Researcher: How does an antibody hold a surface that mixes exposed greasy side chains with a charged, flexible-looking tail? The target is a phage tail assembly protein from Chromobacterium, possibly one domain of it, and the binder is an Fv.

Target: MAVKEYQLSAPIEAHGETLTVLSLSQPTNRQVQEIGMLPYRVSDDGTPQPLPQWCARYIAKSASIPPSSVDQIALHDFNELCWAMVGFFMKPESKP

Starting antibody: VH: EVQLVQSGAEVKKPGESLKISCKGSGYTFTSSFIGWVRQMPGEGLEWLGIIYPRNSKTKYSPSFQGQVTISVDKSINTAYLHWSSLKASDTAMYFCARTVLYRLDGVIYPGWFDPWGQGTLVTVSS VL: EIQMTQSPSTLSASVGDRVTITCRASQSVYFFLAWYQQKPGKAPKLLIYKADELDSGVPSRFSASGSGTEFTLTISGLQPDDFATYYCQQNPFYTYAFGQGTKVEIK

The predicted pose of the binder on its target:
């Protein structure tokens, strides 16, 4: 199981604890289905664009924190985390 | 195995042109990007540009835009780095490298470099 | 253009030491960062992709972490084979710029 750690710039409260680090797991197919929307779209010029409303739901599931805790995340951290969620969908080509 | 083999070392005078080559084997040449990187003696790595062999689209480093031309001949699986008028400060090791692609929603993004060619030493002196 | 700044520029360490190299980006590159090892007279070799994923065949004493603007490469239990210069590189969205390099010297 691949887990990425993200150091928050400011602490948040989740599950009765103060968190300074989030442990991000790759979303499962079931979690994607439960949310019902991918966390990105690709613009006309090919640039991926995170969709913040759906990224927030992915962050909650990926970090195993409630949605209310996602609301506490500093804005610049939230932007970084949105890109982390999109990144789970960017498949590198396998090496030959 | 994937290999990139570069042309041999060159000794040039200021004002002369340069064309060095990078031949790919062991993979479908048009399925990935080729990047070019310069390393001056005792210095770090500087990216020059990347090219997509399928359609010859290029992106150059802003520092080198207009100074160098990158091209391909996909019929012989070869990428080229062109310099039209060399300066002594262009003395360097020149590397090519294949990119490993990211893919998202059918769009490809050239990612990190793997593998690299062996390098071509170019010496420019009076 | 995004600038990638490595620190330290040179470090000296003994076999068995734990060393850490830092790479800082002038703006966020999220997790789009690779690390390379280059030995004198050789082409660079990929070590790490996507900020923290080891390339196949890279010894487990190498690890990496970070996202956004600050990234680290750690060698736990330095070996003689690890004497080299290390480079970070961001890709694929903004540029393909490298850090200026960190030379690891034994002793």
């Amino acid at each position: 199981m691949a887990v990425k750690e993200y150091q928050l710039s400011a602490p948040i409260e989740a599950h009765g604890e103060t968190l300074t680090v989030l442990s991000l797991s790759q979303p499962t197919n079931r979690q994607v289905q439960e949310i019902g929307m991918l966390p990105y779209r690709v613009s006309d010029d090919g640039t991926p664009q995170p969709l913040p409303q759906w990224c927030a739901r992915y962050i909650a599931k990926s970090a195993s924190i409630p949605p209310s805790s996602v609301d506490q995340i500093a804005l610049h951290d939230f932007n970084e985390l949105c890109w982390a969620m999109v990144g789970f969908f960017m498949k590198p080509e396998s090496k030959p | 195995e994937v290999q990139l083999v570069q042309s041999g070392a060159e000794v040039k005078k200021p004002g002369e042109s340069l064309k060095i080559s990078c031949k790919g084997s062991g993979y479908t040449f048009t399925s990935s990007f080729i990047g070019w990187v310069r390393q001056m003696p005792g210095e770090g790595l500087e990216w020059l540009g990347i090219i997509y062999p399928r359609n010859s689209k290029t992106k150059y480093s802003p520092s080198f835009q207009g100074q160098v031309t990158i091209s391909v001949d996909k019929s012989i699986n070869t990428a080229y780095l062109h310099w039209s008028s060399l300066k002594a400060s262009d003395t360097a090791m020149y590397f090519c490298a294949r990119t490993v692609l990211y893919r998202l929603d059918g769009v490809i993004y050239p990612g990190w470099f793997d593998p690299w060619g062996q390098g071509t030493l170019v010496t420019v002196s009076s | 253009e995004i600038q990638m700044t490595q620190s330290p520029s040179t470090l000296s360490a003994s076999v068995g030491d734990r060393v850490t190299i830092t790479c800082r980006a002038s703006q966020s590159v999220y997790f789009f960062l690779a690390w390379y090892q280059q030995k004198p007279g050789k082409a660079p070799k990929l070590l790490i992709y996507k900020a923290d994923e080891l390339d196949s065949g890279v010894p487990s004493r190498f690890s990496a972490s970070g996202s956004g603007t600050e990234f680290t490469l750690t060698i736990s239990g330095l070996q003689p084979d690890d004497f080299a210069t290390y480079y970070c590189q961001q890709n694929p969205f903004y540029t393909y710029a490298f850090g200026q390099g960190t030379k690891v010297e034994i002793k």

Modeller: It needs nonpolar cover in some places and polar partners in others. The site includes the target's helical Glu80 and Trp83, a strand region around Pro48, and the tail from Met90 onward. Numbering is sequential along each chain, rather than by an antibody convention. All structures and outcomes here are computed, with no experiment to confirm them.

Researcher: What does light-chain Tyr30→Glu do in CDR-L1?

Modeller: It ranks worse, so tyrosine stays. That ring lies against the target's Glu80 and Trp83 and hydrogen-bonds to Trp83. The mutant cannot be placed reliably, but losing the ring and bringing a negative charge near Glu80 are plausible costs.

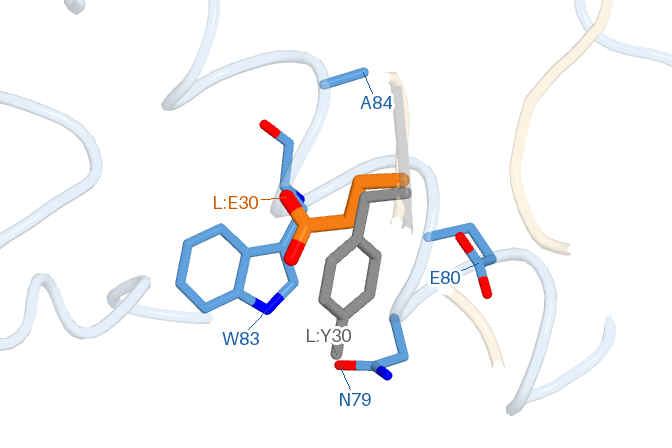
Light-chain Tyr30→Glu near target Glu80 and Trp83, with the old side chain gray, the new one orange and target residues blue. Here and below, any dashes link polar atoms that lie close in one sampled model; the text follows the consensus of the predictions, so the two can differ.

Researcher: And light-chain Tyr30→His?

Modeller: This mutant scores far above the start and becomes the parent sequence. Histidine keeps the contact and hydrogen bond with the target's Trp83 and adds a hydrogen bond to Glu80. Its compact ring, with nitrogens that can donate or accept, seems to suit an acid and an indole side by side.

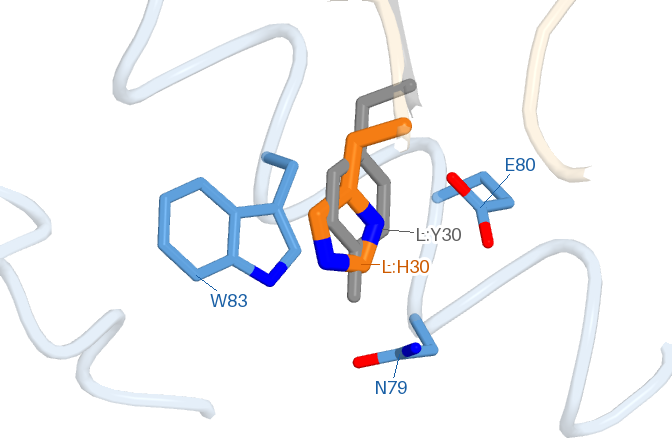
Light-chain Tyr30→His with target Asn79, Glu80 and Trp83.

Researcher: What about light-chain Tyr94→Trp in CDR-L3?

Modeller: The ranking is essentially unchanged, and the mutation is set aside. Neither ring makes a lasting contact with the target, although neighbouring light-chain Phe93 gains one with the target's Trp83.

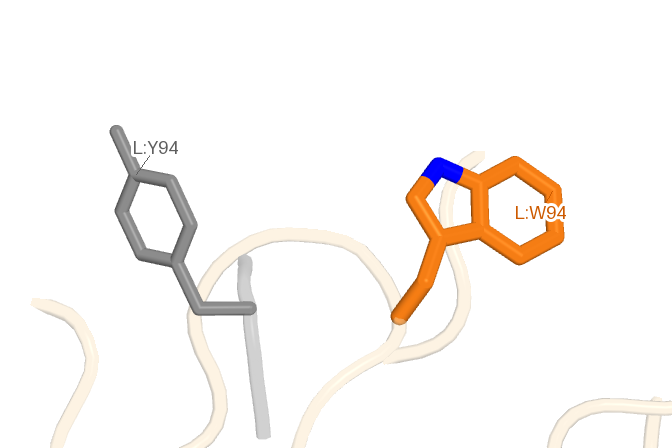
Light-chain Tyr94→Trp, with no target residue near enough to draw.

Researcher: How does heavy-chain Val100→Gly fare in CDR-H3?

Modeller: It ranks better and joins the parent sequence. Valine only grazes the target's Pro92 and Glu93, and glycine grazes just Glu93. Heavy-chain Arg103 now leans against Glu93 as heavy-chain Leu101 stops doing so, and light-chain Lys50 reaches the target's Gly87. Removing a branched side chain may let the loop settle differently.

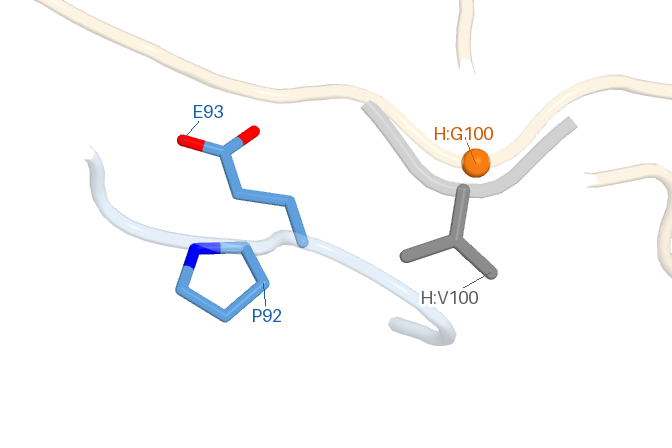
Heavy-chain Val100→Gly beside target Pro92 and Glu93.

Researcher: What happens with light-chain Phe32→Leu?

Modeller: It scores below the parent sequence and is dropped. Phenylalanine in this CDR-L1 position spans the target's Trp83 and Met90, while leucine holds neither steadily. Being hydrophobic is apparently insufficient without the ring's reach and flat face.

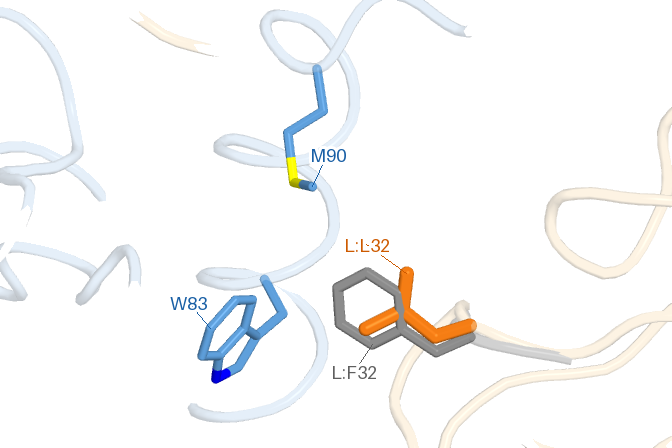
Light-chain Phe32→Leu with target Trp83 and Met90.

Researcher: And heavy-chain Trp112→Met/light-chain Lys50→Asn together?

Modeller: The pair ranks about level and is not kept. In CDR-H3, tryptophan covers the target's Pro92 and Glu93, whereas methionine meets Glu93 and Ser94. In CDR-L2, lysine hydrogen-bonds to the target backbone at Gly87 and Met90, while the shorter asparagine rests against Pro92 instead. Gains and losses may cancel, but the individual effects are unknown.

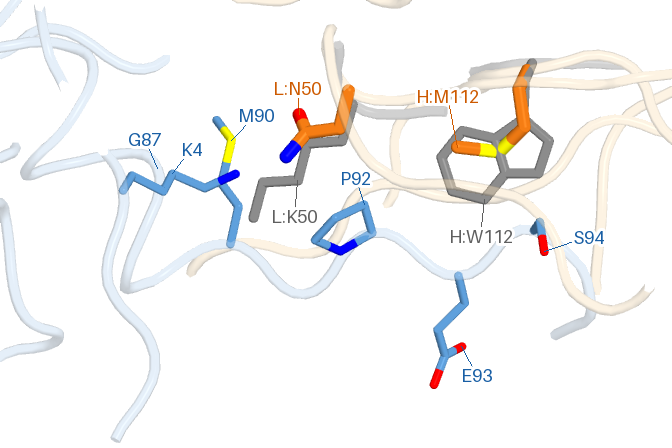
Heavy-chain Trp112→Met/light-chain Lys50→Asn around target Gly87, Met90, Pro92, Glu93 and Ser94.

Researcher: What comes of light-chain Phe32→Tyr/Tyr49→Phe?

Modeller: That mutant ranks far worse, and the parent sequence stands. Position 32 still touches the target's Trp83 and Met90, and framework position 49 still touches Pro92. However, light-chain Phe31 leaves Gly87 and Met90, and light-chain Glu53 loses its salt bridge to the target's Lys4. Adding one hydroxyl and removing another may shift the light chain, though neither mutation can be singled out.

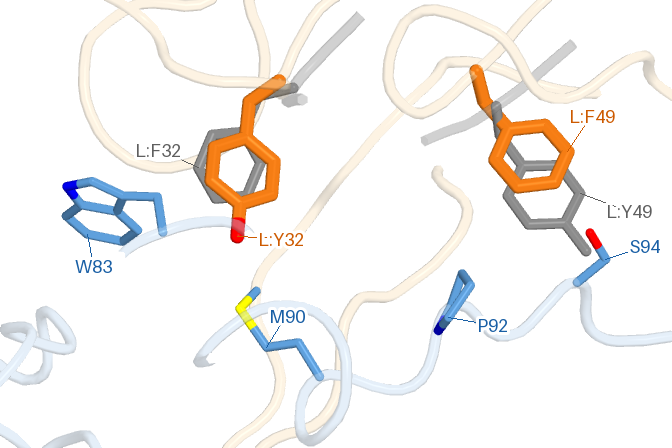
Light-chain Phe32→Tyr/Tyr49→Phe with target Trp83, Met90 and Pro92.

Researcher: What does light-chain His30→Tyr do in this background?

Modeller: It scores far below the parent sequence, so histidine remains. Tyrosine lies against the target's Glu80 and Trp83 but here hydrogen-bonds to neither. This supports the idea that histidine's well-placed polar atoms matter more than ring size.

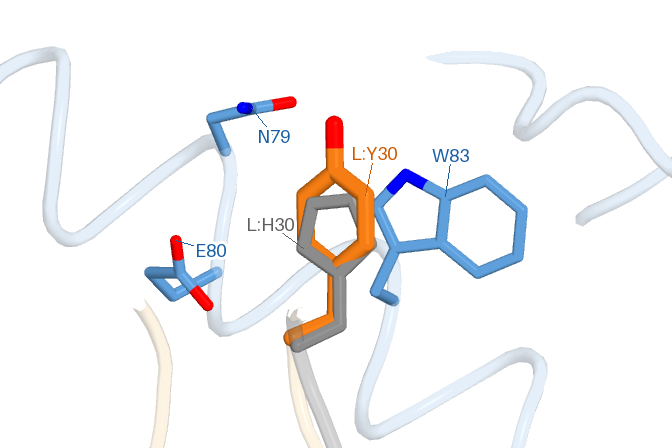
Light-chain His30→Tyr beside target Glu80 and Trp83.

Researcher: How about light-chain Asp55→Ile in CDR-L2?

Modeller: It ranks worse and is discarded. Neither residue has a steady target contact in this comparison, so direct contacts do not explain the result. Elsewhere, light-chain Phe31 slips off the target's Trp83 and Gly87, and heavy-chain Tyr109 leaves Met90, suggesting an indirect effect.

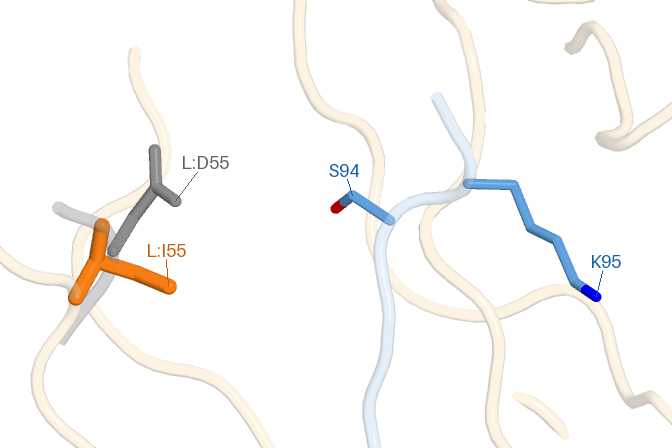
Light-chain Asp55→Ile near target Ser94 and Lys95.

Researcher: And heavy-chain Tyr102→Gly in CDR-H3?

Modeller: The mutant scores far below the parent sequence, which keeps its tyrosine. That ring rests against the target's Met90. With glycine the predicted arrangement is too uncertain to read, but it presumably removes nonpolar cover and may loosen the loop.

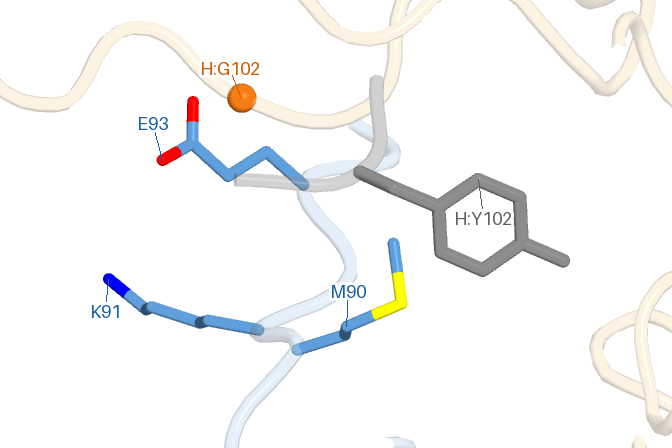
Heavy-chain Tyr102→Gly near target Met90, Lys91 and Glu93.

Researcher: What does heavy-chain Arg103→Asn change?

Modeller: The ranking hardly moves, and arginine stays. Its salt bridge to the target's Glu93 gives way to a hydrogen bond from asparagine, while the backbone-to-backbone hydrogen bond with Lys91 survives. The positive charge looks dispensable, perhaps because water competes for such a pairing.

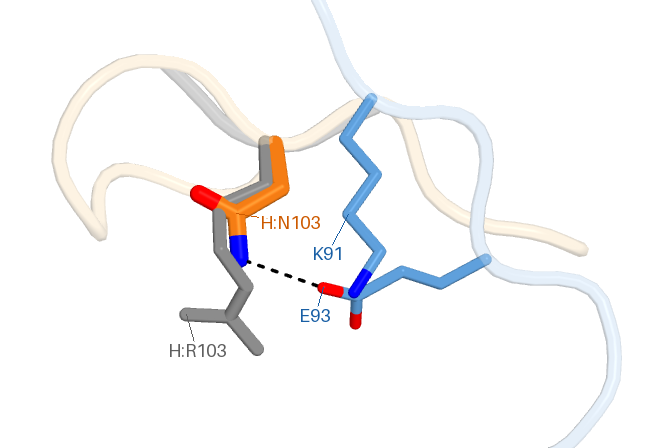
Heavy-chain Arg103→Asn with target Lys91 and Glu93.

Researcher: And heavy-chain Arg103→Met/Trp112→Arg?

Modeller: Together they rank far worse and are not adopted. Methionine retains the backbone bond to the target's Lys91 but loses Glu93. Arginine at 112 hydrogen-bonds to the Glu93 backbone, giving up tryptophan's cover of Pro92 and Glu93. Heavy-chain Asp105 also loses its hydrogen bond to the target's Tyr40. Reduced packing along the tail could be responsible, but either mutation might contribute.

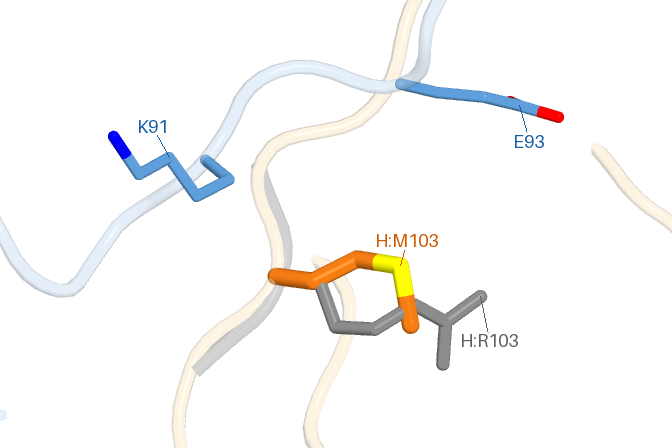
Heavy-chain Arg103→Met beside target Lys91 and Glu93.

Researcher: What about heavy-chain Arg103→Ser?

Modeller: It scores on a par with the parent sequence, which is retained. Serine loses the salt bridge but still touches the target's Glu93 and keeps the backbone bond to Lys91. As with asparagine, the main chain seems to do much of the work.

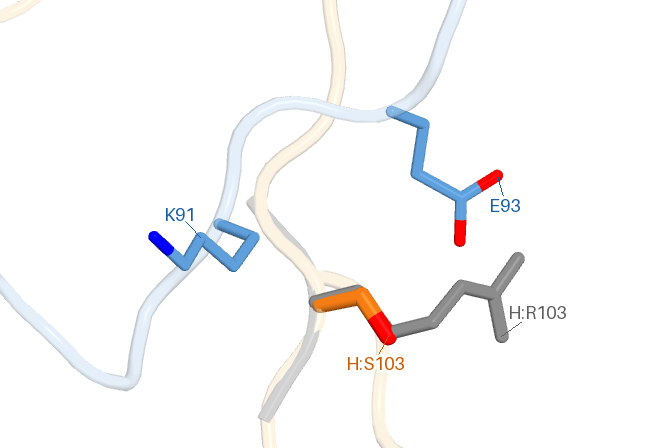
Heavy-chain Arg103→Ser with target Lys91 and Glu93.

Researcher: How does heavy-chain Tyr109→Ile fare in CDR-H3?

Modeller: It ranks worse, so tyrosine is kept. Tyrosine hydrogen-bonds to the backbone of the target's Gly46 and lies across Gly46, Pro48 and Met90. Isoleucine reaches only Pro48, probably because it is shorter and has no polar tip.

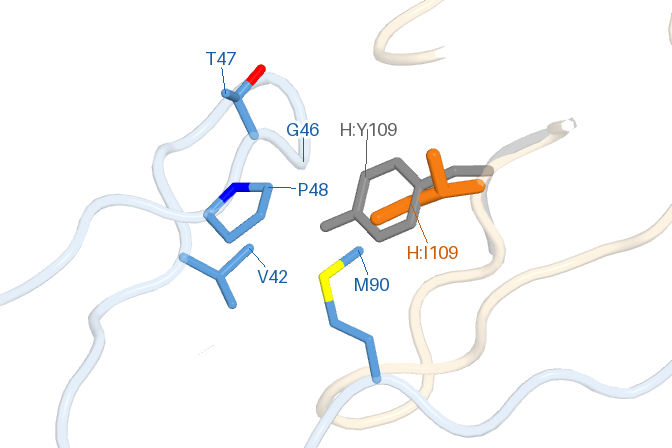
Heavy-chain Tyr109→Ile near target Gly46, Pro48 and Met90.

Researcher: And light-chain His30→Asn?

Modeller: This one scores far below the parent sequence and is dropped. Asparagine touches the target's Trp83 but forms neither of histidine's hydrogen bonds, and light-chain Phe31 loses Trp83 and Met90. Polarity alone seems inadequate without histidine's reach and geometry.

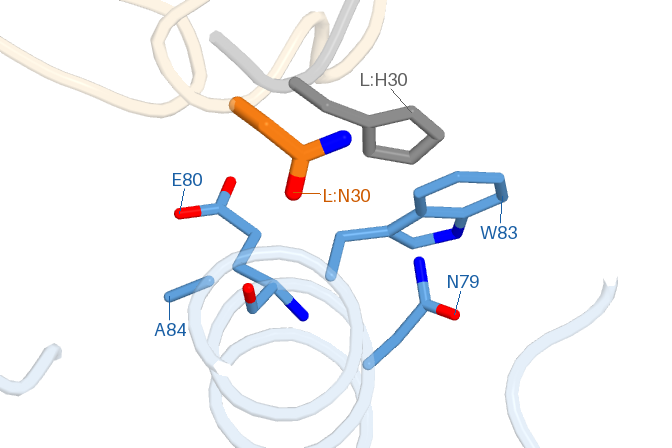
Light-chain His30→Asn with target Glu80 and Trp83.

Researcher: What happens with heavy-chain Leu101→Asn/light-chain Tyr94→Trp?

Modeller: The pair ranks better, and both enter the parent sequence. Asparagine preserves leucine's backbone hydrogen bond to the target's Glu93. Tryptophan brushes the target's Asp45, Gly46 and Thr47, where tyrosine had no steady contact, and light-chain Phe93 gains Thr47 and Trp83. A polar residue may sit more comfortably by the charged tail, or CDR-L3 may fit more closely. Tryptophan alone made no difference in an earlier background, which leaves the credit unsettled.

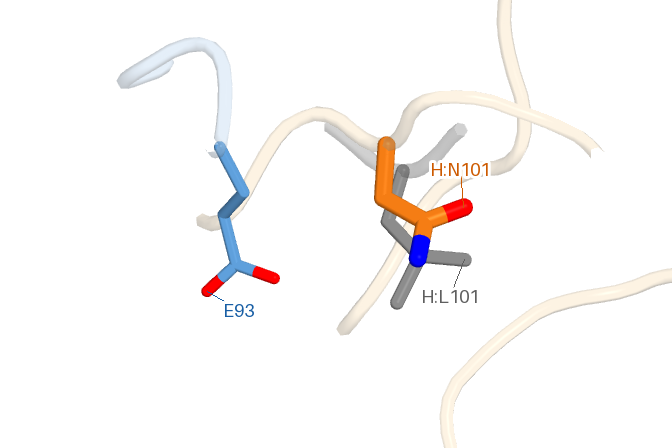
Heavy-chain Leu101→Asn beside target Glu93.

Researcher: What about light-chain Asp55→Glu?

Modeller: It ranks much the same and is not carried forward. In this parent sequence aspartate forms a salt bridge with the target's Lys95, whereas glutamate has no steady contact. Heavy-chain Asp114 also loses its bridge to Lys95, while heavy-chain Arg98 gains a hydrogen bond to that residue's backbone. The tail appears to accept alternative polar arrangements.

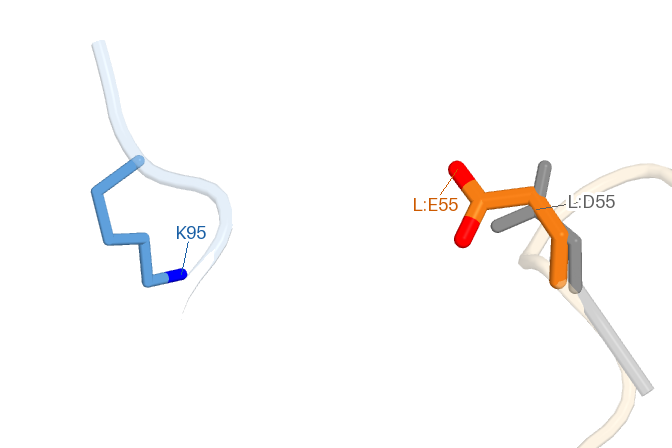
Light-chain Asp55→Glu near target Lys95.

Researcher: Which design comes out best overall?

Modeller: The one carrying heavy-chain Val100→Gly/Leu101→Asn and light-chain Tyr30→His/Tyr94→Trp. It ranks far better than the start and has a confidently predicted interface, though real binding is unknown.

Final antibody: VH: EVQLVQSGAEVKKPGESLKISCKGSGYTFTSSFIGWVRQMPGEGLEWLGIIYPRNSKTKYSPSFQGQVTISVDKSINTAYLHWSSLKASDTAMYFCARTGNYRLDGVIYPGWFDPWGQGTLVTVSS VL: EIQMTQSPSTLSASVGDRVTITCRASQSVHFFLAWYQQKPGKAPKLLIYKADELDSGVPSRFSASGSGTEFTLTISGLQPDDFATYYCQQNPFWTYAFGQGTKVEIK

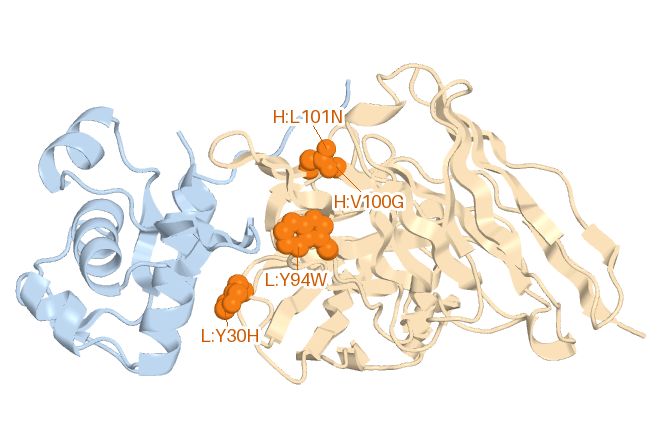
The final complex, with the target pale blue, the antibody pale orange and side chains that differ from the start as orange spheres.

Researcher: So what does this target want from a binder?

Modeller: The predictions favor histidine at light-chain 30, hydrogen-bonding to the target's Glu80 and Trp83. They also favor aromatic rings around the target's Met90: light-chain Phe32 reaching to Trp83, heavy-chain Tyr102 beside Pro92, and heavy-chain Tyr109 extending to Gly46. Heavy-chain Leu104 and light-chain Phe93 add nonpolar contacts around the target's Pro48, though neither is varied here.

Along the tail, the favored CDR-H3 has glycine at 100 and backbone hydrogen bonds from 101 and 103 to the target's Glu93 and Lys91. Arginine, asparagine and serine all serve at heavy-chain 103, and asparagine at heavy-chain 101 is favored in combination with tryptophan at light-chain 94. Either acid suits light-chain 55.

The predictions argue against glutamate, asparagine or tyrosine at light-chain 30, isoleucine at light-chain 55, the paired mutations light-chain Phe32→Tyr/Tyr49→Phe and heavy-chain Arg103→Met/Trp112→Arg, and trading the rings at light-chain 32 or heavy-chain 102 and 109 for smaller, nonaromatic residues.